A protein surface that mixes hydrophobic side chains, charged groups and exposed backbone poses a chemical problem: a binder must cover the oily parts while compensating any polar group it takes away from water. Here the surface belongs to a winged helix-turn-helix domain-containing protein from Cyanophyceae, and the binder is a 67-residue, three-helix minibinder.

Target sequence: MNREEQIKAIRFDTEEWEKLFCKYQQEYIRKRLKAIKYLHEGQTRQEVMAKIDCARKSLIIWIDMYCEGGLKALATPMKSHRKQKLGKEEKGELKKMLLEKKPTDYDIDRQIWTGKSIIEVVNQRWNIQLKDSRIYDILKEIGLSHQKAHRDYENADQQAQQKFITTIKKN

Starting binder: SPSYGYGIAAYYYMSMIIRRKAKEAGASKRELRRLLRMLGDAENLEDLFRRFMEILRIIREIKRANQ

A model of the two together, with the target as the first chain:
């Protein structure tokens, strides 16, 4: 059953719509409610998109929300989908990025991976906001403290390696 | 392809040294977070070393103030 057939199969509760539209003043909720009402009144998706000034993807999402959970689903504030923590798959990908790529490969105006550039790329890639305090622990968790990272350091810029070694020996 | 991120090993080991020395100096959690942020703001490897040396100097001052 296509989305138009699914919408028509659902009884449109005008009274509930009016209650929800009066209750919620957030523009994004009111747009969703209006969009579904216009579709039930027989307007095309193109007509609705023009009236509401929304993207086609947004309208499809709202139709799916309505078909899944009715008018109440449209009025429910969407919680942020921002993740709080990196999962196993993101950590694996991050490890590869830190070992194989440069910050400039992600339009980050820095020459090295450090706390700030790592925080920036993780936010850019996965919409995860890491705290400064988490960076050291994440590097431990993904294994960049292991012998492999040390071996790879030996193949990098010799002048930078020598300066680092000299600094470490003094301290 | 090179598997070494520019300075990632240096950054990690410097962070480890800072944590140890700050603890020995009696630095507060707030002071430690500030020092680690100073290191993490580095733009390049030379800046990383410059910041690391400044951080070590600050830790010595904290140690003297706590003795």
């Amino acid at each position: 059953m296509n989305r138009e057939e699914q919408i028509k199969a659902i009884r449109f509760d005008t009274e509930e719509w009016e209650k929800l539209f009066c209750k919620y003043q957030q523009e994004y909720i009111r747009k969703r409610l209006k969009a579904i009402k216009y579709l039930h009144e027989g307007q095309t998706r193109q007509e609705v998109m023009a009236k509401i000034d929304c993207a086609r993807k947004s309208l499809i999402i709202w139709i799916d929300m309505y078909c899944e959970g009715g008018l109440k689903a449209l009025a429910t504030p969407m919680k942020s989908h921002r993740k709080q923590k990196l999962g196993k798959e993101e950590k694996g990908e991050l490890k590869k990025m830190l070992l194989e790529k440069k910050p400039t490969d992600y339009d980050i105006d820095r020459q090295i991976w450090t706390g700030k550039s790592i925080i920036e790329v993780v936010n850019q890639r996965w919409n995860i906001q890491l705290k400064d305090s988490r960076i050291y622990d994440i590097l431990k968790e993904i294994g960049l403290s292991h012998q492999k990272a040390h071996r790879d350091y030996e193949n990098a810029d010799q002048q930078a390696q020598q300066k680092f070694i000299t600094t470490i020996k003094k301290n | 392809s090179p598997s070494y991120g520019y300075g990632i090993a240096a950054y990690y080991y410097m962070s480890m040294i800072i944590r140890r020395k700050a603890k020995e100096a009696g630095a507060s959690k707030r002071e430690l977070r500030r020092l680690l942020r100073m290191l993490g703001d580095a733009e390049n490897l030379e800046d990383l070393f410059r910041r690391f040396m400044e951080i070590l100097r600050i830790i010595r001052e904290i140690k003297r103030a706590n003795q």

All structures here are computed, so read every effect on binding as a prediction rather than a measurement. Each variant is made from, and compared with, the incumbent, the best design so far. Residues cited with numbers up to 67 are the binder's; higher numbers are the target's.

## Variant 1

What follows from Y to S at position 11, E to D at 46 and L to A at 56?

Result: Binding is predicted to be greatly impaired, and the binder cannot be placed reliably. In helix 1, Y11 had packed against target T114, G115 and L139 and hydrogen-bonded to the G115 backbone. The other two residues made little contact, so losing the tyrosine is the likeliest cause.

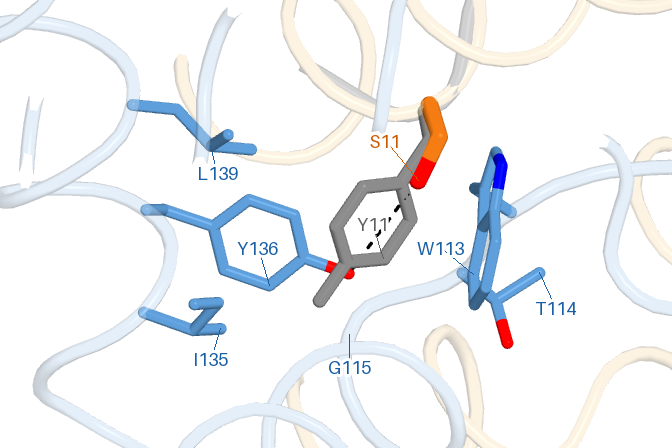
Y to S at position 11, with the old side chain gray, the new one orange, and target residues including T114, G115 and L139 blue. Each close-up shows one of several predicted models, with close polar atoms joined by dashes; the text follows the consensus of the predictions, so the two can differ.

## Variant 2

How do A to Q at position 10, Y to M at 11 and E to G at 43 fare?

Result: The calculation strongly disfavors them and finds no dependable pose. A10 had touched target F164, and loop residue E43 had paired its backbone with Q111. Glycine may loosen that loop, while methionine lacks Y11's hydrogen-bonding hydroxyl.

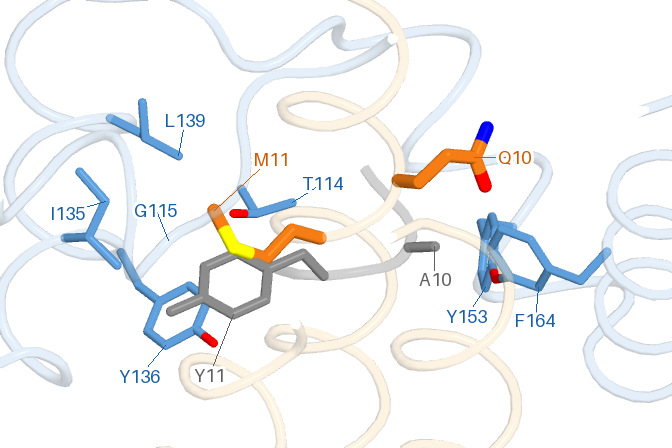
Y to M at position 11 and A to Q at 10, near target G115, L139 and F164.

## Variant 3

What does Y to W at position 12 do?

Result: Predicted binding is about unchanged, so the incumbent stays. Tryptophan keeps this helix 1 position's contacts with target Y136, L139, K140 and S145 and adds H146. The site appears to accept either aromatic ring.

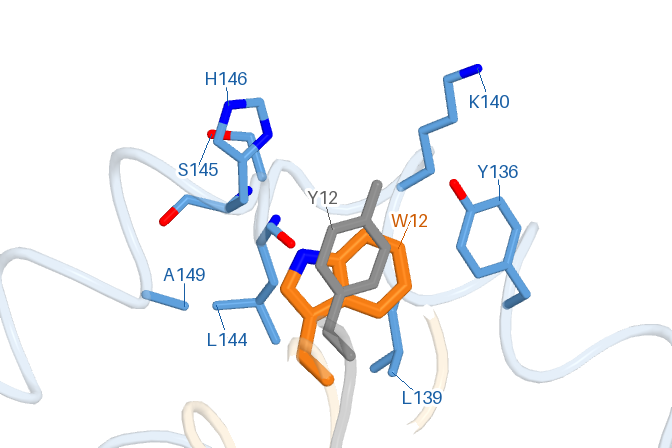
Y to W at position 12, among target Y136, K140 and H146.

## Variant 4

What about P to Y at position 2, R to T at 37 and A to P at 42?

Result: They are predicted to destabilize the complex, leaving its arrangement uncertain. Only A42, in the loop, had a steady contact, a backbone hydrogen bond to target R110. Proline lacks an amide hydrogen and restricts the backbone, which may disturb this loop.

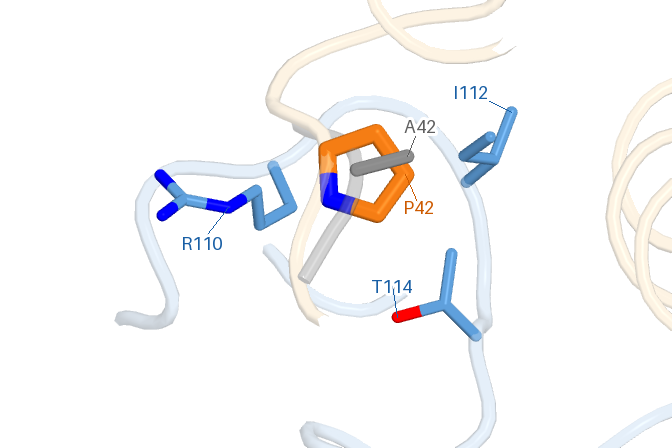
A to P at position 42, beside target R110, I112 and T114.

## Variant 5

How does binding respond to D to K at position 41, E to D at 43 and L to E at 48?

Result: A large impairment is predicted, with no trustworthy pose. L48 in helix 3 had rested on target I112, a poor partner for a carboxylate. Lysine at 41 may also repel nearby R110 and K116.

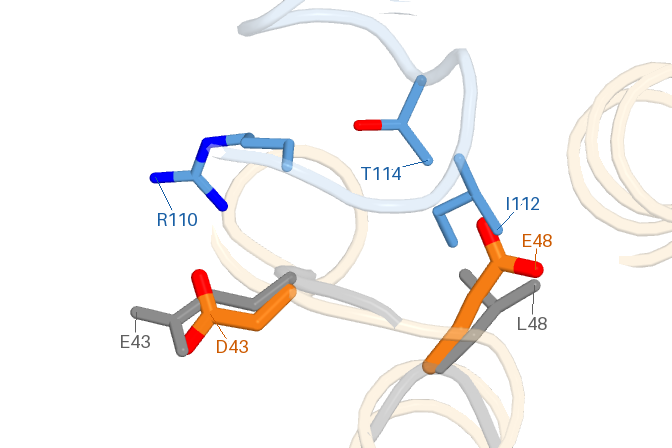
E to D at position 43 and L to E at 48, overlaid on the earlier pose near target R110 and I112.

## Variant 6

What comes of Y to M at position 6, L to M at 45 and L to P at 48?

Result: The variant is heavily disfavored by the calculation, and its docking is unresolved. The original residues had contacted target K102, A160 and I112, respectively. Proline inside helix 3 plausibly disrupts the helix itself.

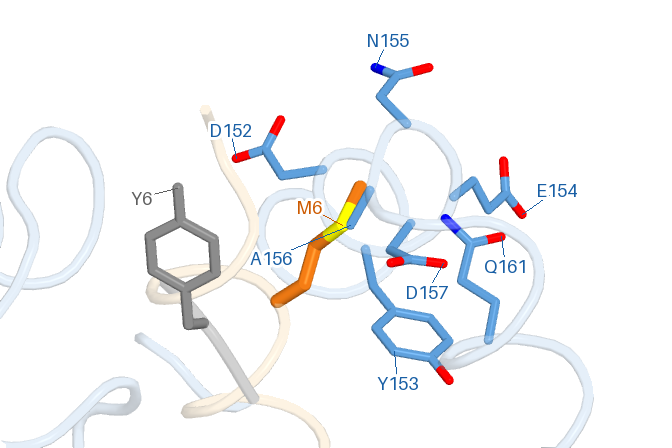
Y to M at position 6, overlaid on the earlier pose with target D152, Y153 and A156.

## Variant 7

What is the effect of K to Y at position 21, E to Y at 43 and N to D at 44?

Result: These mutations are predicted to improve binding, and all are carried forward. Y43 keeps the backbone pairing with target Q111, packs along D109, R110 and Q111, and hydrogen-bonds to D109. D44 still touches Q111, while position 21 loses N171. A neutral hydrogen-bond donor probably suits acidic D109 better than glutamate does, though its share is not isolated.

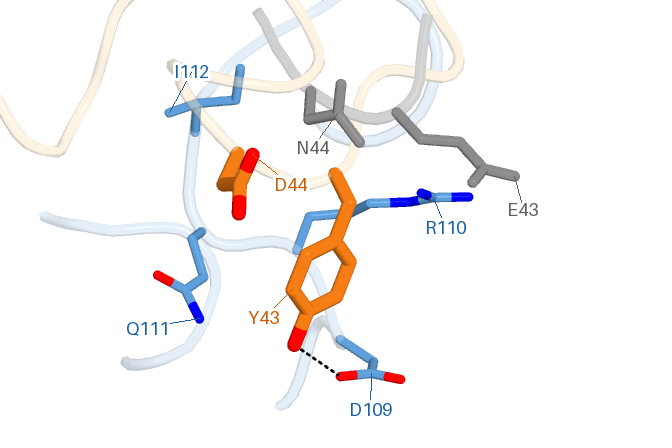
E to Y at position 43 and N to D at 44, along target D109, R110 and Q111.

## Variant 8

How do G to L at position 5, F to Y at 49 and F to Q at 52 compare?

Result: The calculation disfavors them. In a shifted pose, L5 reaches target L99, Y49 trades F164 for A160 and a hydrogen bond to Y153, and Q52 loses I168. The new contacts apparently cannot replace helix 3's hydrophobic packing.

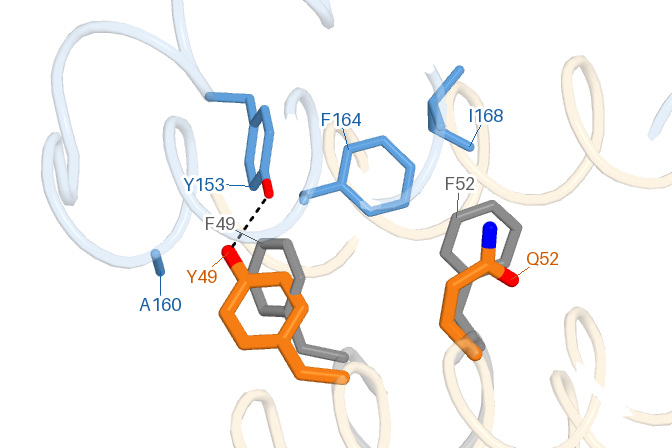
F to Y at position 49 and F to Q at 52, facing target Y153, F164 and I168.

## Variant 9

What happens with A to L at position 10, G to D at 40 and D to E at 47?

Result: The set is predicted to stabilize the complex and becomes the incumbent. L10 reaches target F164, where the previous incumbent's alanine had no steady contact. In helix 2, D40 keeps backbone hydrogen bonds to T114 and K116 and adds packing on G115; E47 makes no stable contact. Added packing may outweigh repulsion between D40 and target D132.

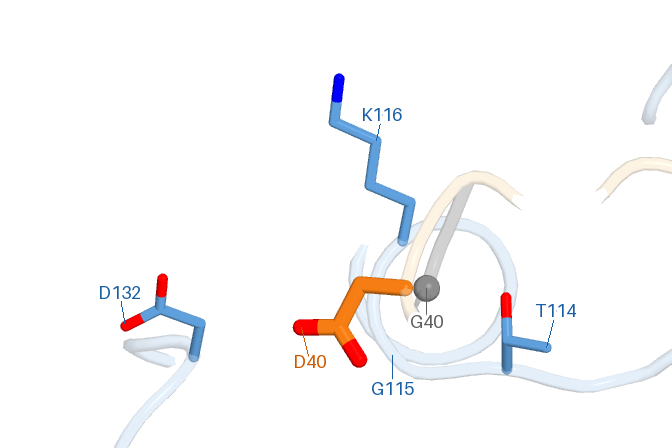
G to D at position 40, near target G115, K116 and D132.

## Variant 10

What do L to F at position 10, D to A at 44 and F to W at 49 bring?

Result: They are predicted to impair binding severely. F10 and W49 both retain target F164, and A44 retains Q111, but the salt bridge from binder R37 to target D132 disappears. Larger rings may crowd around F164, although the contacts do not explain so large a drop.

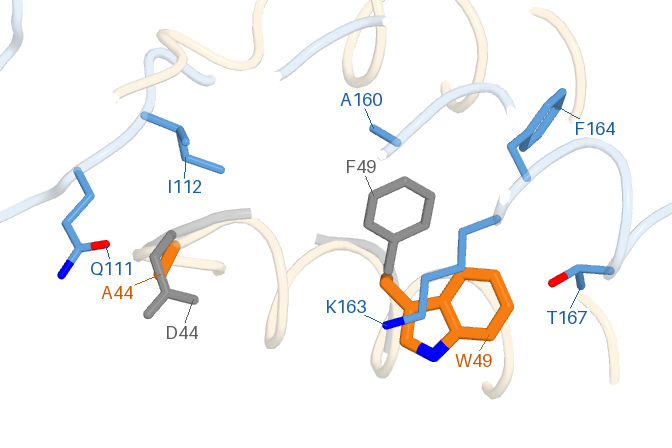
F to W at position 49 and D to A at 44, with target Q111, F164 and T167.

## Variant 11

What about Y to Q at position 6, A to W at 42 and L to F at 48?

Result: Strong destabilization is predicted, and no credible placement emerges. Y6 had packed against target K101 and K102 and paired backbones with W113. Extra bulk at 42 and 48 may fit poorly near I112.

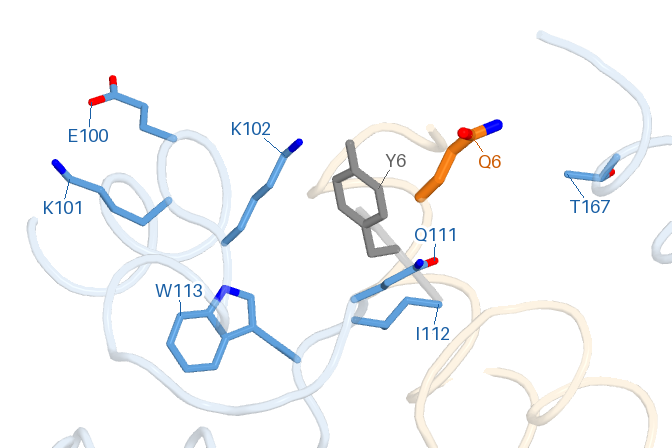
Y to Q at position 6, near target K101, K102 and W113.

## Variant 12

How does L to M at position 10 fare?

Result: The calculation has no clear preference, so leucine stays. Methionine keeps target F164 and adds Y153, while binder L45 loses I112. Either flexible hydrophobic side chain seems adequate.

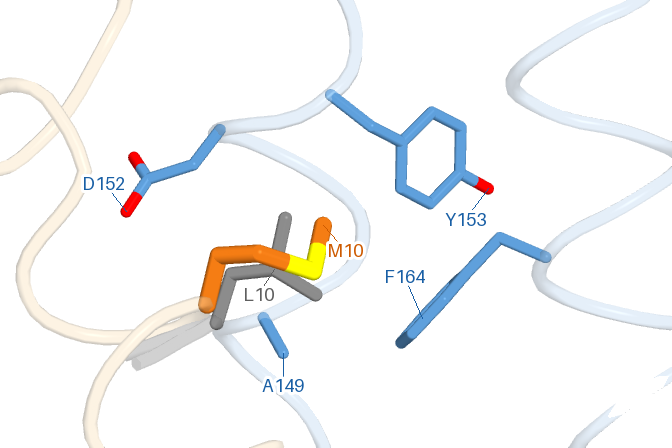
L to M at position 10, beside target Y153 and F164.

## Variant 13

What follows from Y to L at position 21, A to W at 42 and Y to Q at 43?

Result: The combination is strongly disfavored by the calculation, with no reliable pose. Y21 had touched target N171, and Y43 had lain along D109 to Q111. Removing that ring while enlarging its neighbor may spoil the fit between the loops.

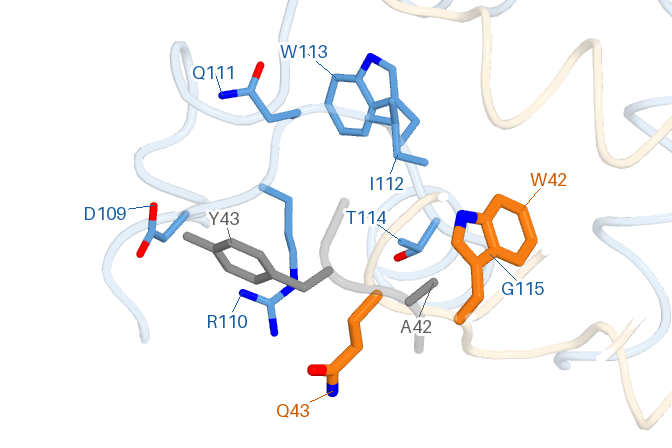
Y to Q at position 43 and A to W at 42, along target D109 to G115.

## Variant 14

What does A to E at position 9 do?

Result: This mutation is favored by the calculation and joins the incumbent. From helix 1, glutamate keeps contact with target K148 and A149 and extends to L99. It loses a backbone hydrogen bond to D152 and sits near that residue's like charge. Its longer reach, and perhaps K148's positive charge, may compensate.

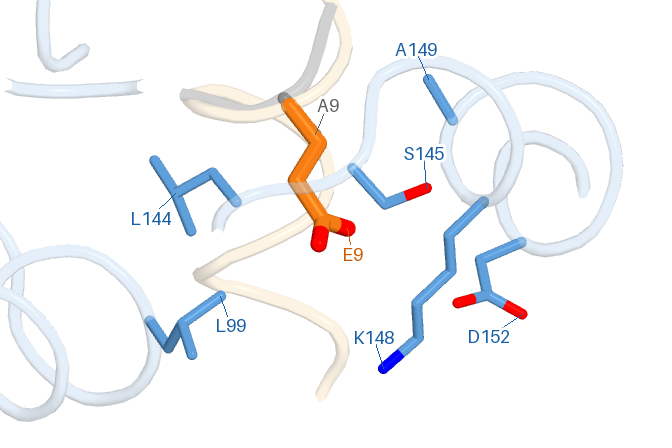
A to E at position 9, among target L99, K148 and D152.

## Variant 15

What comes of Y to T at position 11, Y to N at 43 and F to G at 49?

Result: Binding is predicted to be sharply impaired. T11 loses target L139 and the G115 hydrogen bond, N43 keeps its backbone pairing but loses its packing, and G49 gives up Y153, A160 and F164. The pose shifts, plausibly because so much aromatic surface is gone.

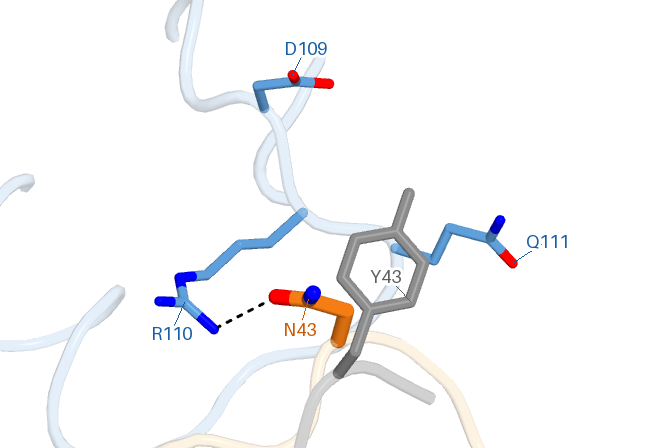
Y to N at position 43, beside target D109, R110 and Q111.

## Variant 16

How do A to P at position 42, L to M at 45 and M to N at 53 compare?

Result: They are predicted to destabilize the complex greatly. P42 trades the backbone hydrogen bond to target R110 for contact with T114, M45 packs against I112, and N53 loses T167. The binder moves and its R37 salt bridge breaks, perhaps because proline reshapes the loop.

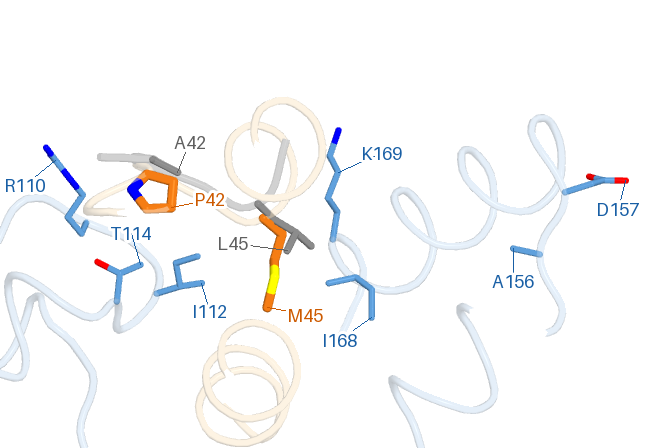
A to P at position 42 and L to M at 45, near target R110, I112 and T114.

## Variant 17

What is the effect of L to E at position 56?

Result: Predicted stability hardly changes, and leucine is retained. Both side chains touch target T167, suggesting that this part of helix 3 is exposed enough to tolerate a charge.

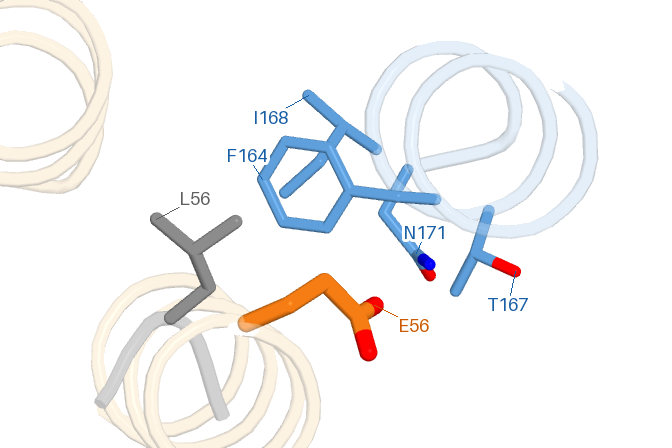
L to E at position 56, near target T167 and N171.

## Variant 18

What happens with L to Q at position 45?

Result: The calculation rates it about level with the incumbent, which stays. Leucine only grazes target I112 and A156, and glutamine grazes I112, so there is probably little packing to lose.

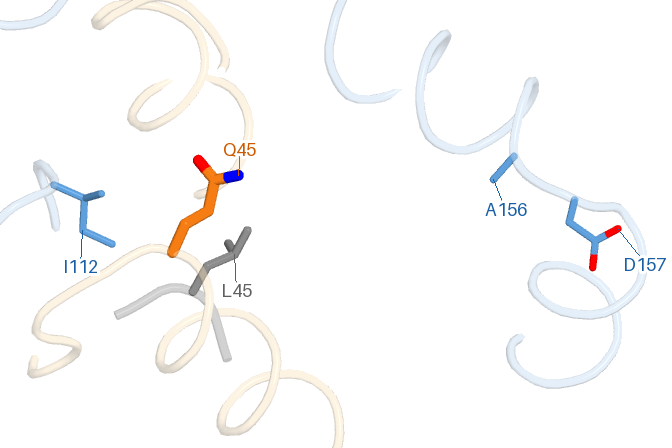
L to Q at position 45, near target I112 and A156.

## Variant 19

How does binding respond to Y to H at position 6, I to P at 8 and Y to F at 11?

Result: The mutations are predicted to impair it greatly. Position 6 moves from target D152 to K102 and W113, P8 loses W113, and F11 cannot hydrogen-bond to G115. In the altered pose, binder Y12 and M16 leave Y136. Proline in helix 1 and the missing hydroxyl are both plausible causes.

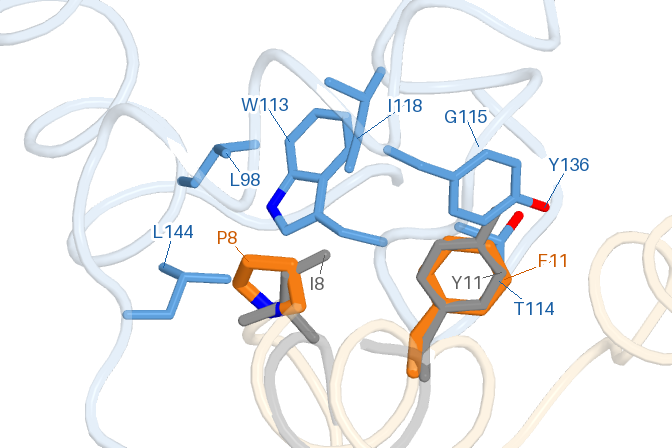
I to P at position 8 and Y to F at 11, with target L98, W113 and G115.

## The final design

Variant 14 is the overall best, predicted to bind far better than the start. It carries E9, L10, Y21, D40, Y43, D44 and E47.

Final binder: SPSYGYGIELYYYMSMIIRRYAKEAGASKRELRRLLRMLDDAYDLEELFRRFMEILRIIREIKRANQ

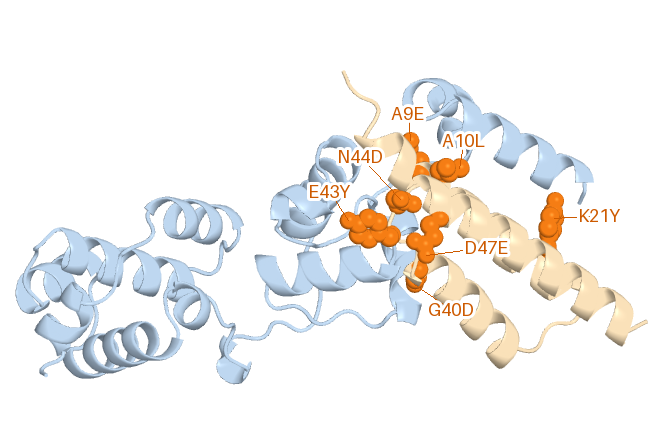
The final complex, with the target pale blue, the binder pale orange and side chains that differ from the start as orange spheres.

## What this target wants

The predictions favor a largely hydrophobic and aromatic face on helix 1: I8 against target L98, W113 and L139, Y11 hydrogen-bonded to G115, tyrosine or tryptophan at 12 beside Y136, and leucine or methionine at 10. Glutamate at 9 is the only gain traced to a single mutation.

In helix 2 and the following loop, the favored design makes salt bridges from R37 to target D132 and from D41 to K116, forms backbone hydrogen bonds through positions 40 to 43, and lays Y43 along D109 to Q111. Helix 3 supplies L48 against I112, and F49 and F52 around F164. Positions 45 and 56 tolerate polar replacements.

The predictions disfavor variants that replace Y11 or L48, alter F49, remove the ring at 43, put proline within a helix, or place proline or tryptophan at 42. Those mutations all came with others, so each warning is an inference.